Minibinder design against a Veillonellaceae amidase

A tryptophan on one of the target's helices is the landmark of this site, which also takes in a second tryptophan, several histidines and a pair of glycines. The target is an N-acetylmuramoyl-L-alanine amidase from Veillonellaceae, or possibly one domain of it. All structures and binding effects here come from prediction, not from laboratory measurement.

Target sequence: MNRREFLRRSVFSALAVAVTGIPLSVQGEGKSAKLTVKETHFKFSEPLVRRSRTDAIVIHHVGGTDQEIPASKIHEWHLANKWAGIGYHYVIHKDGTVERGRPMNSVGAHCYDHNHNTVGICFVGDYERAVPTGAALSSGVLLMAYICKTYGIKPGPETILGHKDLNDTLCPGKNMYAKLGAFRKTVARYC

Starting binder, 65 residues: EEEELRKFLEENPKDAAYFHYFLYGFGPEPPKVFPFEPETLEDLRYFVEKFKEFRKENPEFKSFR

Co-folded model of the target and the binder:
């Protein structure tokens, strides 16, 4: 990596600061946008494993309810099922708010056999029945663009996937799954 | 109506838990028990309706053993 590439990556890299609410910036193709991630401080019932490789993003929904729920509720549900806690790295709400789930440098618990190399993004709602909001989709695009730039991921059908592409499930719901093509295309404009 | 729907789920607990994962993708793997109760009666009706449809369309489907 030459000096110019290093400086450019450093400028465009998200600053992971312990302070809650610091905005992430995404730039590319003459576009500049900011995304605020609400940091959380969940206690996990088991030590988390460091994720040393990031190849893809997996899209989920909550399912079962189309009501708004906080990331802490998902954390409680995962604990109740004897998992370490929330398995998704990010939770995106209907108003576009993004919460931290599991720490970004950790192996997730969201996709059987694929947690070691993926980031899990969970959209609040039941997208087998409901349609995602514009605000949630916009935040999703920015978040995925940030992740793709951070890890050198080229957006495409092999790198931005639905849960159903990898496991035997209908997650992220038919109405969210139908949006994946547009996600990949739009995210590419930021990369 | 709610009592009847919940009784149906209670009579088919392993199948209901597996179908919950199939329908919604809850967690890293199919849960061994039904992972959470539906938030509303509408959610419960929808789940049971889809569960019955799935079983009808997939008569060879077997629950976890």
């Amino acid at each position: 990596m030459n000096r110019r590439e290093f400086l450019r990556r450093s400028v465009f890299s998200a600053l992971a600061v312990a302070v809650t609410g610091i905005p992430l910036s995404v730039q590319g193709e003459g576009k500049s946008a900011k995304l605020t991630v609400k940091e959380t401080h969940f206690k996990f019932s088991e030590p988390l494993v460091r994720r040393s490789r990031t190849d893809a993003i997996v899209i989920h929904h909550v399912g079962g309810t189309d009501q708004e729920i906080p990331a802490s509720k998902i954390h409680e549900w995962h604990l109740a099922n004897k998992w370490a806690g929330i398995g998704y790295h990010y939770v995106i709400h209907k108003d576009g708010t993004v919460e931290r789930g599991r720490p970004m440098n950790s192996v997730g618990a969201h996709c059987y056999d694929h947690n070691h190399n993926t980031v899990g993004i969970c959209f609040v709602g039941d997208y087998e029945r409901a349609v995602p909001t514009g605000a949630a989709l916009s935040s999703g695009v920015l978040l995925m663009a940030y992740i793709c730039k951070t890890y050198g991921i080229k957006p495409g059908p092999e790198t931005i996937l639905g849960h159903k592409d990898l496991n035997d499930t209908l997650c992220p719901g038919k109405n969210m799954y139908a949006k994946l093509g547009a996600f990949r295309k739009t995210v590419a404009r930021y990369c | 109506e709610e009592e009847e729907l919940r009784k149906f789920l209670e009579e088919n607990p392993k199948d209901a838990a597996y179908f919950h994962y199939f329908l919604y993708g809850f967690g890293p793997e199919p849960p061994k028990v039904f992972p959470f109760e539906p938030e509303t009666l509408e959610d419960l009706r929808y789940f049971v309706e889809k569960f019955k449809e799935f079983r009808k369309e997939n008569p060879e489907f077997k629950s976890f053993r």

The binder meets the target with two helices and the loop between them. Below, residues numbered up to 46 are the binder's, and those from 61 upward are the target's.

The first candidate has glutamate in place of Tyr24, a first-helix residue that lies against the target's Gly63 and Gly64 and hydrogen-bonds to His61 through its backbone. The takeaway is that predicted binding deteriorates sharply. No reliable bound arrangement emerges. Glycines leave a flat surface that probably suits a ring better than a carboxylate, especially with Asp126 nearby.

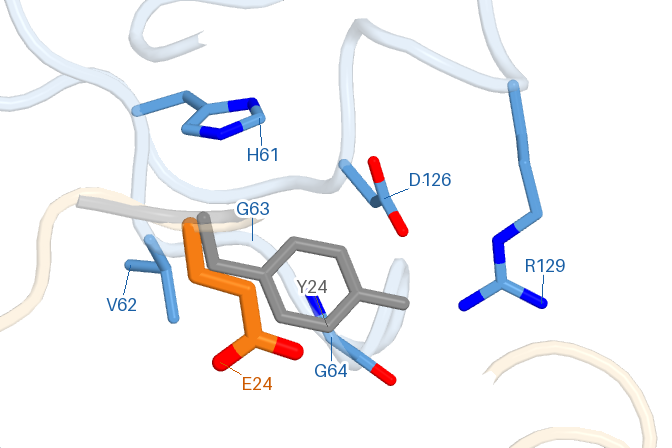
Glutamate in place of Tyr24 near the target's Gly63, Gly64 and Asp126, with the old side chain gray, the new one orange and target residues blue. Each close-up shows one of several predicted models, with close polar atoms joined by dashes; a bond that most other predictions lack is treated as absent in the text.

Next come phenylalanine in place of Tyr18, threonine in place of Tyr21 and leucine in place of Pro28. Tyr18 only grazes Asp168, Tyr21 hydrogen-bonds to His163 and Asn167, and Pro28, in the loop, rests on Trp83 and Ala109. Relative to the starting design, predicted affinity decreases greatly. Again the binder finds no convincing placement. Threonine is probably too short to replace the tyrosine, though any of the swaps could contribute.

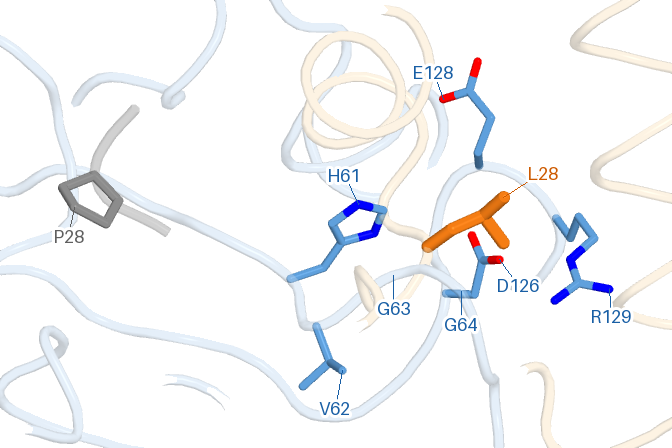
Leucine in place of Pro28, with the variant overlaid on the earlier pose and the target's His61 to Gly64, Asp126 and Arg129 drawn.

Another candidate combines isoleucine in place of Phe8, serine in place of Pro28 and phenylalanine in place of Glu39. Phe8 has no lasting target contact, Pro28 sits on Trp83 and Ala109, and Glu39 touches Thr65. The modelled interaction is essentially unaffected. Ser28 hydrogen-bonds to Asn115 and the backbones of Ala109 and Tyr112, while Ile8 and Phe39 make no consistent contact. Gains and losses may cancel, and the starting design stays.

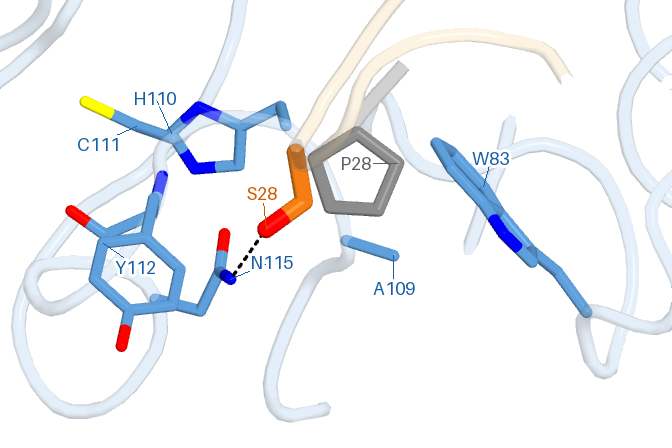
Serine in place of Pro28 beside the target's Ala109, Tyr112 and Asn115.

Serine in place of Thr40 changes a loop residue with no regular target contact. In this mutant, predicted binding is preserved. Serine makes no steady contact either, so the missing methyl group seems unimportant. The swap is not kept.

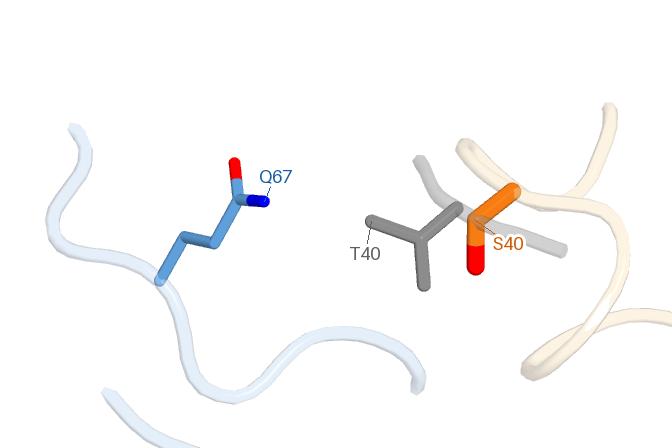
Serine in place of Thr40 near the target's Gln67.

Asparagine in place of Tyr21 comes with alanine in place of Glu39 and aspartate in place of Tyr46. The old residues engage His163 and Asn167, Thr65, and Arg129, respectively. Here, computed binding deteriorates. Asn21 keeps only a backbone bond to Thr169, Ala39 touches Gln67, and Asp46 hardly reaches Arg129. Losing the reach of both tyrosines is a plausible cause.

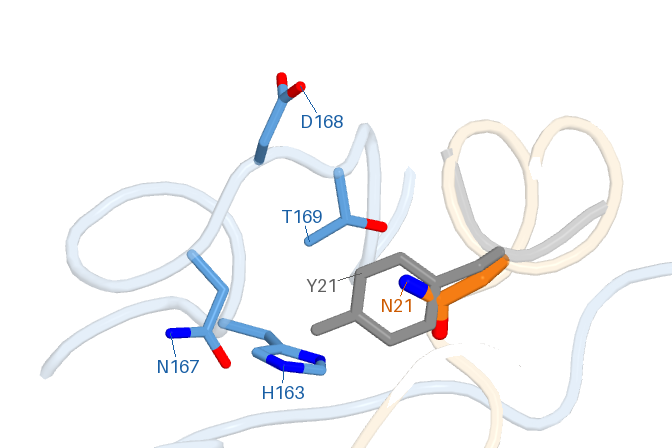
Asparagine in place of Tyr21 near the target's His163, Asn167 and Thr169.

Lysine in place of Phe22 changes a first-helix residue that packs against Asp168, Thr169 and Leu170. Against the starting design, predicted affinity increases. Lys22 keeps the backbone bonds to Thr169 and Leu170 and forms a salt bridge with Asp168, whose carboxylate likely prefers a positive partner to a nonpolar ring. This becomes the best design so far.

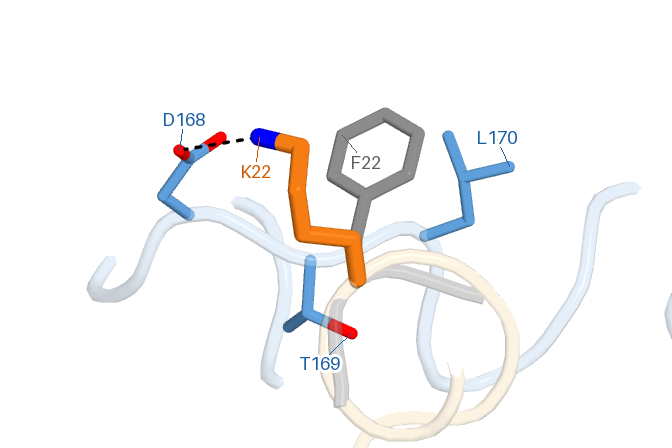
Lysine in place of Phe22 beside the target's Asp168, Thr169 and Leu170.

Onto that design go phenylalanine in place of Tyr24, serine in place of Pro28 and methionine in place of Glu39. Tyr24 covers the glycine pair and Asp126, Pro28 contacts Trp83, Ala109 and His110, and Glu39 touches Thr65. The modelled interaction benefits. Phe24 keeps the tyrosine's contacts, Ser28 hydrogen-bonds to Ala109, Tyr112 and Asn115, and Met39 settles on Gly64. The binder's Phe26 also gains backbone bonds to His78 and Tyr88. A better-seated loop may explain the gain, but no swap can claim it alone. All three carry forward.

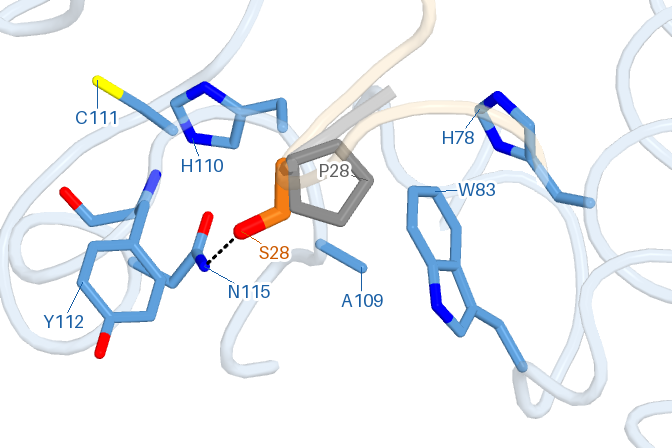
Serine in place of Pro28 among the target's Trp83, Ala109, Tyr112 and Asn115.

Aspartate in place of Lys22 reverses the charge of the residue paired with Asp168. The mutant's predicted binding is diminished. The backbone bond to Leu170 survives, but the salt bridge goes, as does the bond from the binder's Tyr21 to Asn167. Two neighboring carboxylates probably repel each other.

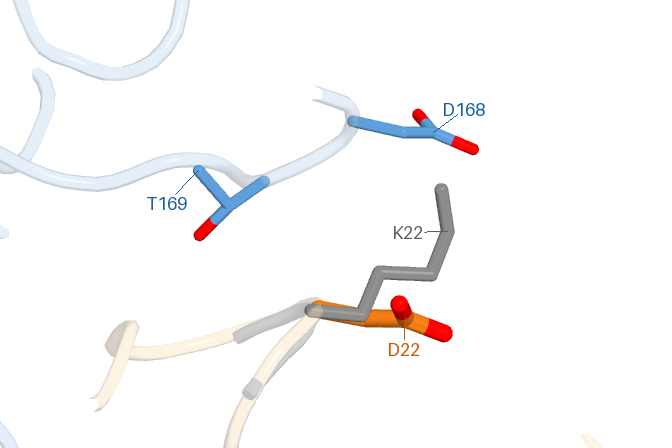
Aspartate in place of Lys22 near the target's Asp168 and Thr169.

The next candidate has tyrosine in place of Phe24, proline in place of Ser28 and alanine in place of Pro38. Phe24 covers the glycines, Ser28 bonds to Ala109, Tyr112 and Asn115, and Pro38, in the loop, touches Thr65, Ile69 and Trp77. On balance, predicted binding holds steady. Tyr24 matches the phenylalanine's contacts, Pro28 keeps a backbone bond to Tyr112, and Ala38 still reaches Trp77. Either ring at 24 and either compact residue at 28 appears workable. The best design so far is unchanged.

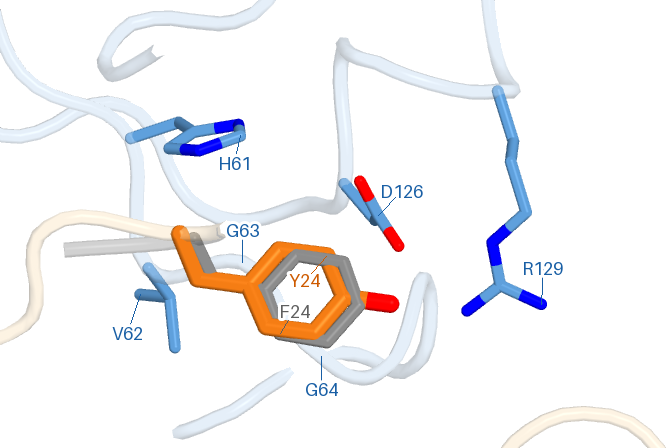
Tyrosine in place of Phe24 by the target's Gly63, Gly64 and Asp126.

Glutamate in place of Lys22 is joined by tyrosine in place of Phe26 and glutamate in place of Ser28. Lys22 pairs with Asp168, Phe26 nestles in among Trp77, His78, Asn81 and Trp83, and Ser28 bonds to Ala109, Tyr112 and Asn115. Compared with the best design so far, expected affinity drops steeply. The binder shifts, the salt bridge disappears and Tyr26 touches only Trp77, although Glu28 still bonds to Asn115. Charge repulsion at 22 and a poorly accommodated hydroxyl at 26 could both contribute.

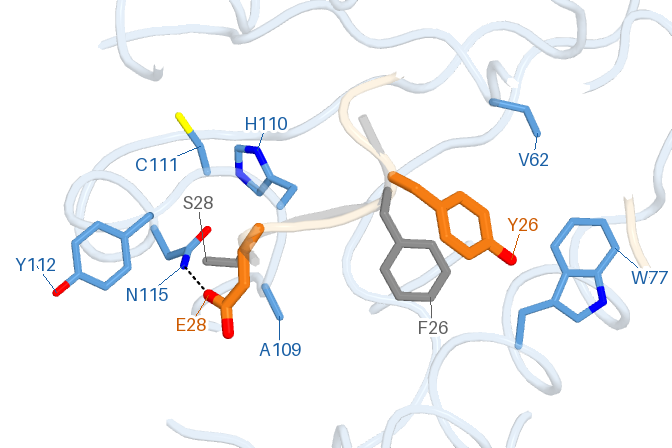
Glutamate in place of Ser28 and tyrosine in place of Phe26, with the target's Trp77, His110, Tyr112 and Asn115.

Another set is tyrosine in place of Phe24, glutamine in place of Phe26 and histidine in place of Pro38. The old residues contact the glycine pair, the pocket between Trp77 and Trp83, and Thr65, Ile69 and Trp77, respectively. The predicted interaction suffers. Tyr24 preserves its contacts, and His38 touches Lys73 and Trp77. Gln26 hydrogen-bonds to Val62, His78 and Tyr88 but leaves Trp83, suggesting that polar bonds are a poor trade for aromatic packing here.

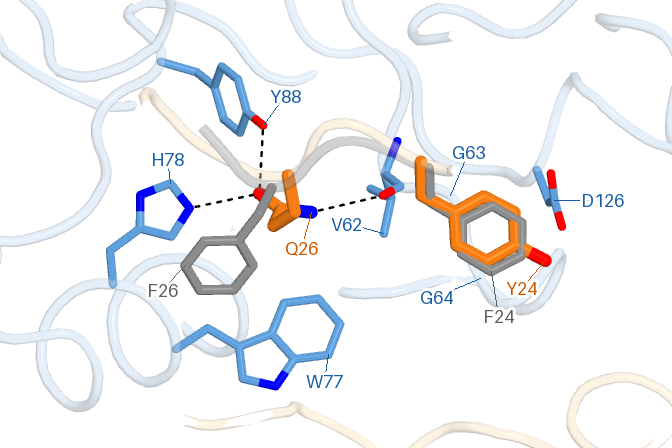
Tyrosine in place of Phe24 and glutamine in place of Phe26, with the target's Gly63, Trp77, His78 and Tyr88.

Methionine in place of Phe24 comes with isoleucine in place of Pro35 and threonine in place of Asp43. Phe24 spans the glycines and Asp126, and Pro35 rests on Trp77. Asp43, in the second helix, hydrogen-bonds to Thr65 and forms a salt bridge with Arg129. For this mutant, computed binding is greatly diminished. Ile35 still meets Trp77, but Met24 misses Asp126 and Thr43 loses both polar links. The missing ring and missing charge are the likely costs.

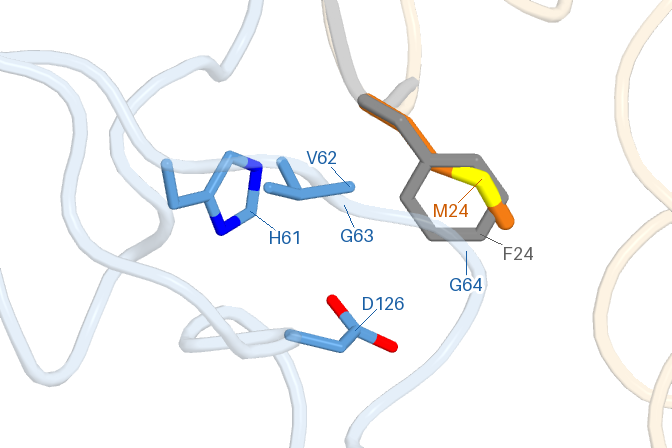
Methionine in place of Phe24 near the target's Gly63, Gly64 and Asp126.

Next are histidine in place of Phe26, histidine in place of Pro31 and tyrosine in place of Asp43. Phe26 fills the tryptophan pocket, Pro31 brushes Asn81, and Asp43 holds Thr65 and Arg129. The upshot is that predicted binding deteriorates. His26 bonds to Val62, His78 and Tyr88 but loses Trp83, and His31 leans on Asn81. Tyr43 touches a broader patch without a salt bridge. The added contacts apparently do not repay those lost.

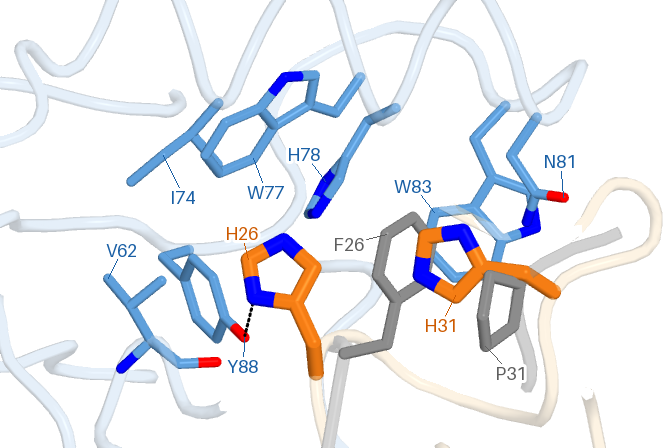
Histidine in place of Phe26 and of Pro31, with the target's Trp77, His78, Asn81 and Tyr88.

A further candidate has tyrosine in place of Leu23, glutamate in place of Phe26 and glutamine in place of Pro31. Leu23 skims Leu170 and Cys171, Phe26 packs against both tryptophans, and Pro31 just reaches Asn81. Against the best design so far, modelled affinity decreases sharply. Tyr23 rests on Leu170 and Gln31 on Asn81. Glu26 bonds to His78 and Tyr88 but abandons both tryptophans, and placing a charge in this aromatic pocket is probably costly.

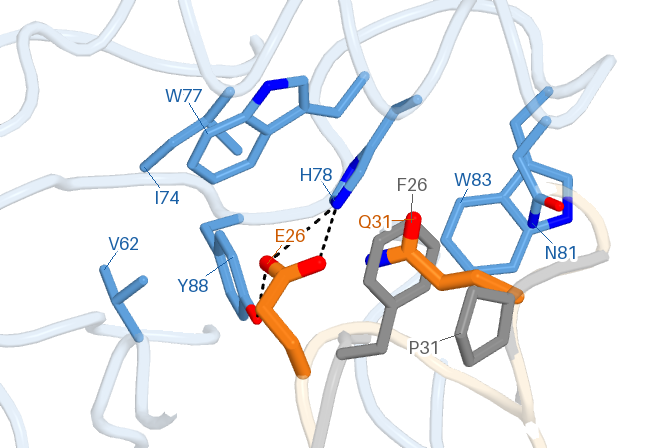
Glutamate in place of Phe26 and glutamine in place of Pro31, with the target's Trp77, His78, Asn81 and Tyr88.

Lysine in place of Pro13 accompanies tyrosine in place of His20 and alanine in place of Pro38. The first two positions, in the first helix, have no persistent target contact, while Pro38 touches Thr65, Ile69 and Trp77. The predicted interaction benefits. Tyr20 hydrogen-bonds to the backbone of Gly63 and packs against Gly64, Ala38 keeps Gln67 and Trp77, and Lys13 stays out of the interface. Tyrosine's longer reach is an appealing explanation, though it is not tested alone. This is now the best design so far.

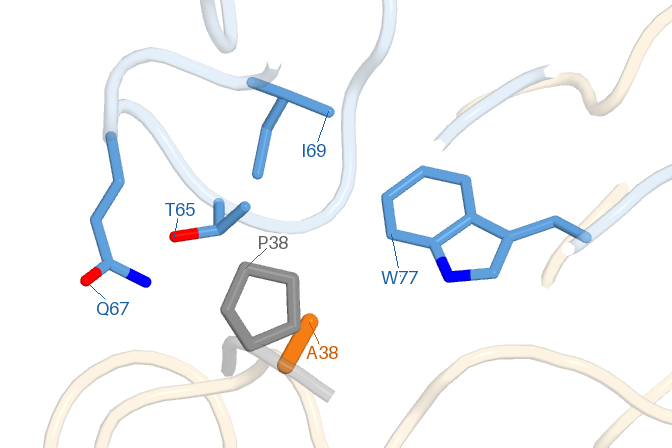
Alanine in place of Pro38 near the target's Thr65, Gln67, Ile69 and Trp77.

Its loop then receives valine in place of Gly27, serine in place of Val33 and isoleucine in place of Pro35. Gly27 and Val33 make backbone bonds to Tyr88 and Asn81, respectively, and Pro35 sits on Trp77. This mutant's expected binding is much diminished. Ile35 stays on Trp77, but both backbone bonds vanish, and the binder's Tyr21 loses His163. Branched valine may not fit the space or backbone shape that glycine allows.

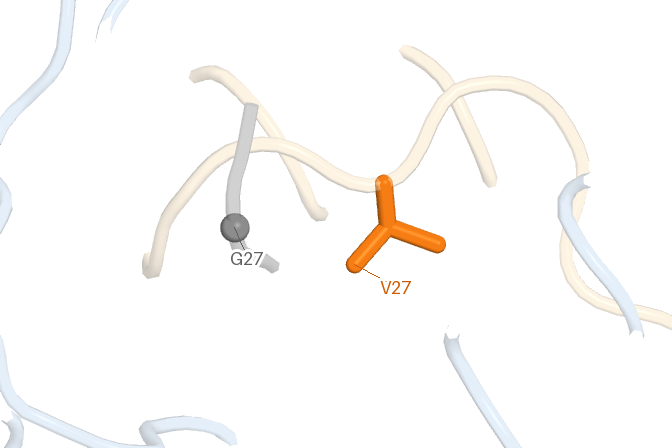
Valine in place of Gly27, with the old binder overlaid on the new pose and no target residue close enough to draw.

Lysine in place of Ser28 lengthens the residue that bonds to Ala109, Tyr112 and Asn115. The result is that predicted binding deteriorates severely. Lys28 merely grazes Tyr112, and the binder's Gly27 loses its bond to Tyr88. Since serine and proline both fit, this spot probably lacks room for a long, charged side chain.

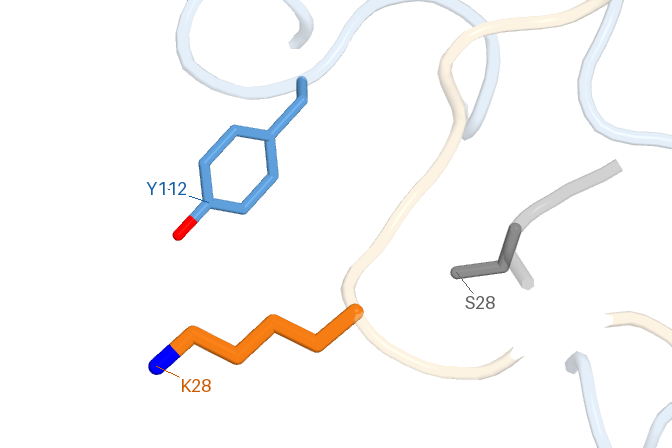
Lysine in place of Ser28 near the target's Tyr112, with the old binder overlaid on the new pose.

Tryptophan in place of Phe24 comes with arginine in place of Lys32 and tyrosine in place of Asp43. Phe24 covers the glycines, Lys32 bonds to Asn81 through its backbone, and Asp43 holds Thr65 and Arg129. With the best design so far as reference, predicted affinity decreases. Arg32 keeps its bond, and Trp24 and Tyr43 both hydrogen-bond to Asp126. However, position 43 loses its salt bridge, though the binder's Glu42 picks up Arg129, and Tyr20 loses its bond to Gly63. Two larger rings may crowd this patch.

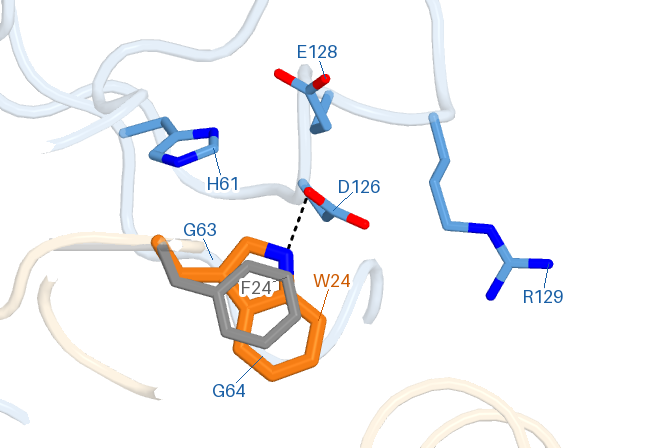
Tryptophan in place of Phe24 near the target's Gly63, Gly64, Asp126 and Arg129.

The best design overall carries Lys13, Tyr20, Lys22, Phe24, Ser28, Ala38 and Met39. It is predicted to bind far better than the start, with a confidently modelled interface.

Final binder: EEEELRKFLEENKKDAAYFYYKLFGFGSEPPKVFPFEAMTLEDLRYFVEKFKEFRKENPEFKSFR

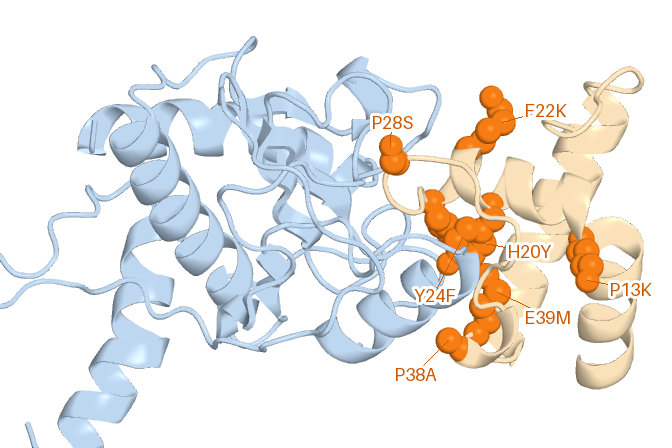
The final complex, with the target pale blue, the binder pale orange and side chains that differ from the start as orange spheres.

For this target, the predictions favor rings at the end of the binder's first helix: tyrosine at 21 for His163 and Asn167, phenylalanine or tyrosine at 24 over the glycine pair, and probably tyrosine at 20. Position 22 does best with lysine facing Asp168. In the loop, they favor phenylalanine at 26 between Trp77 and Trp83, glycine at 27, and serine or proline at 28. In the second helix, Asp43 and Tyr46 engage Arg129.

The clearest things to avoid, each tested alone, are an acid at 22 or 24 and lysine at 28. The predictions also disfavor polar replacements at 26, shorter side chains at 21, valine at 27 and loss of the acid at 43, although that evidence comes from combined swaps.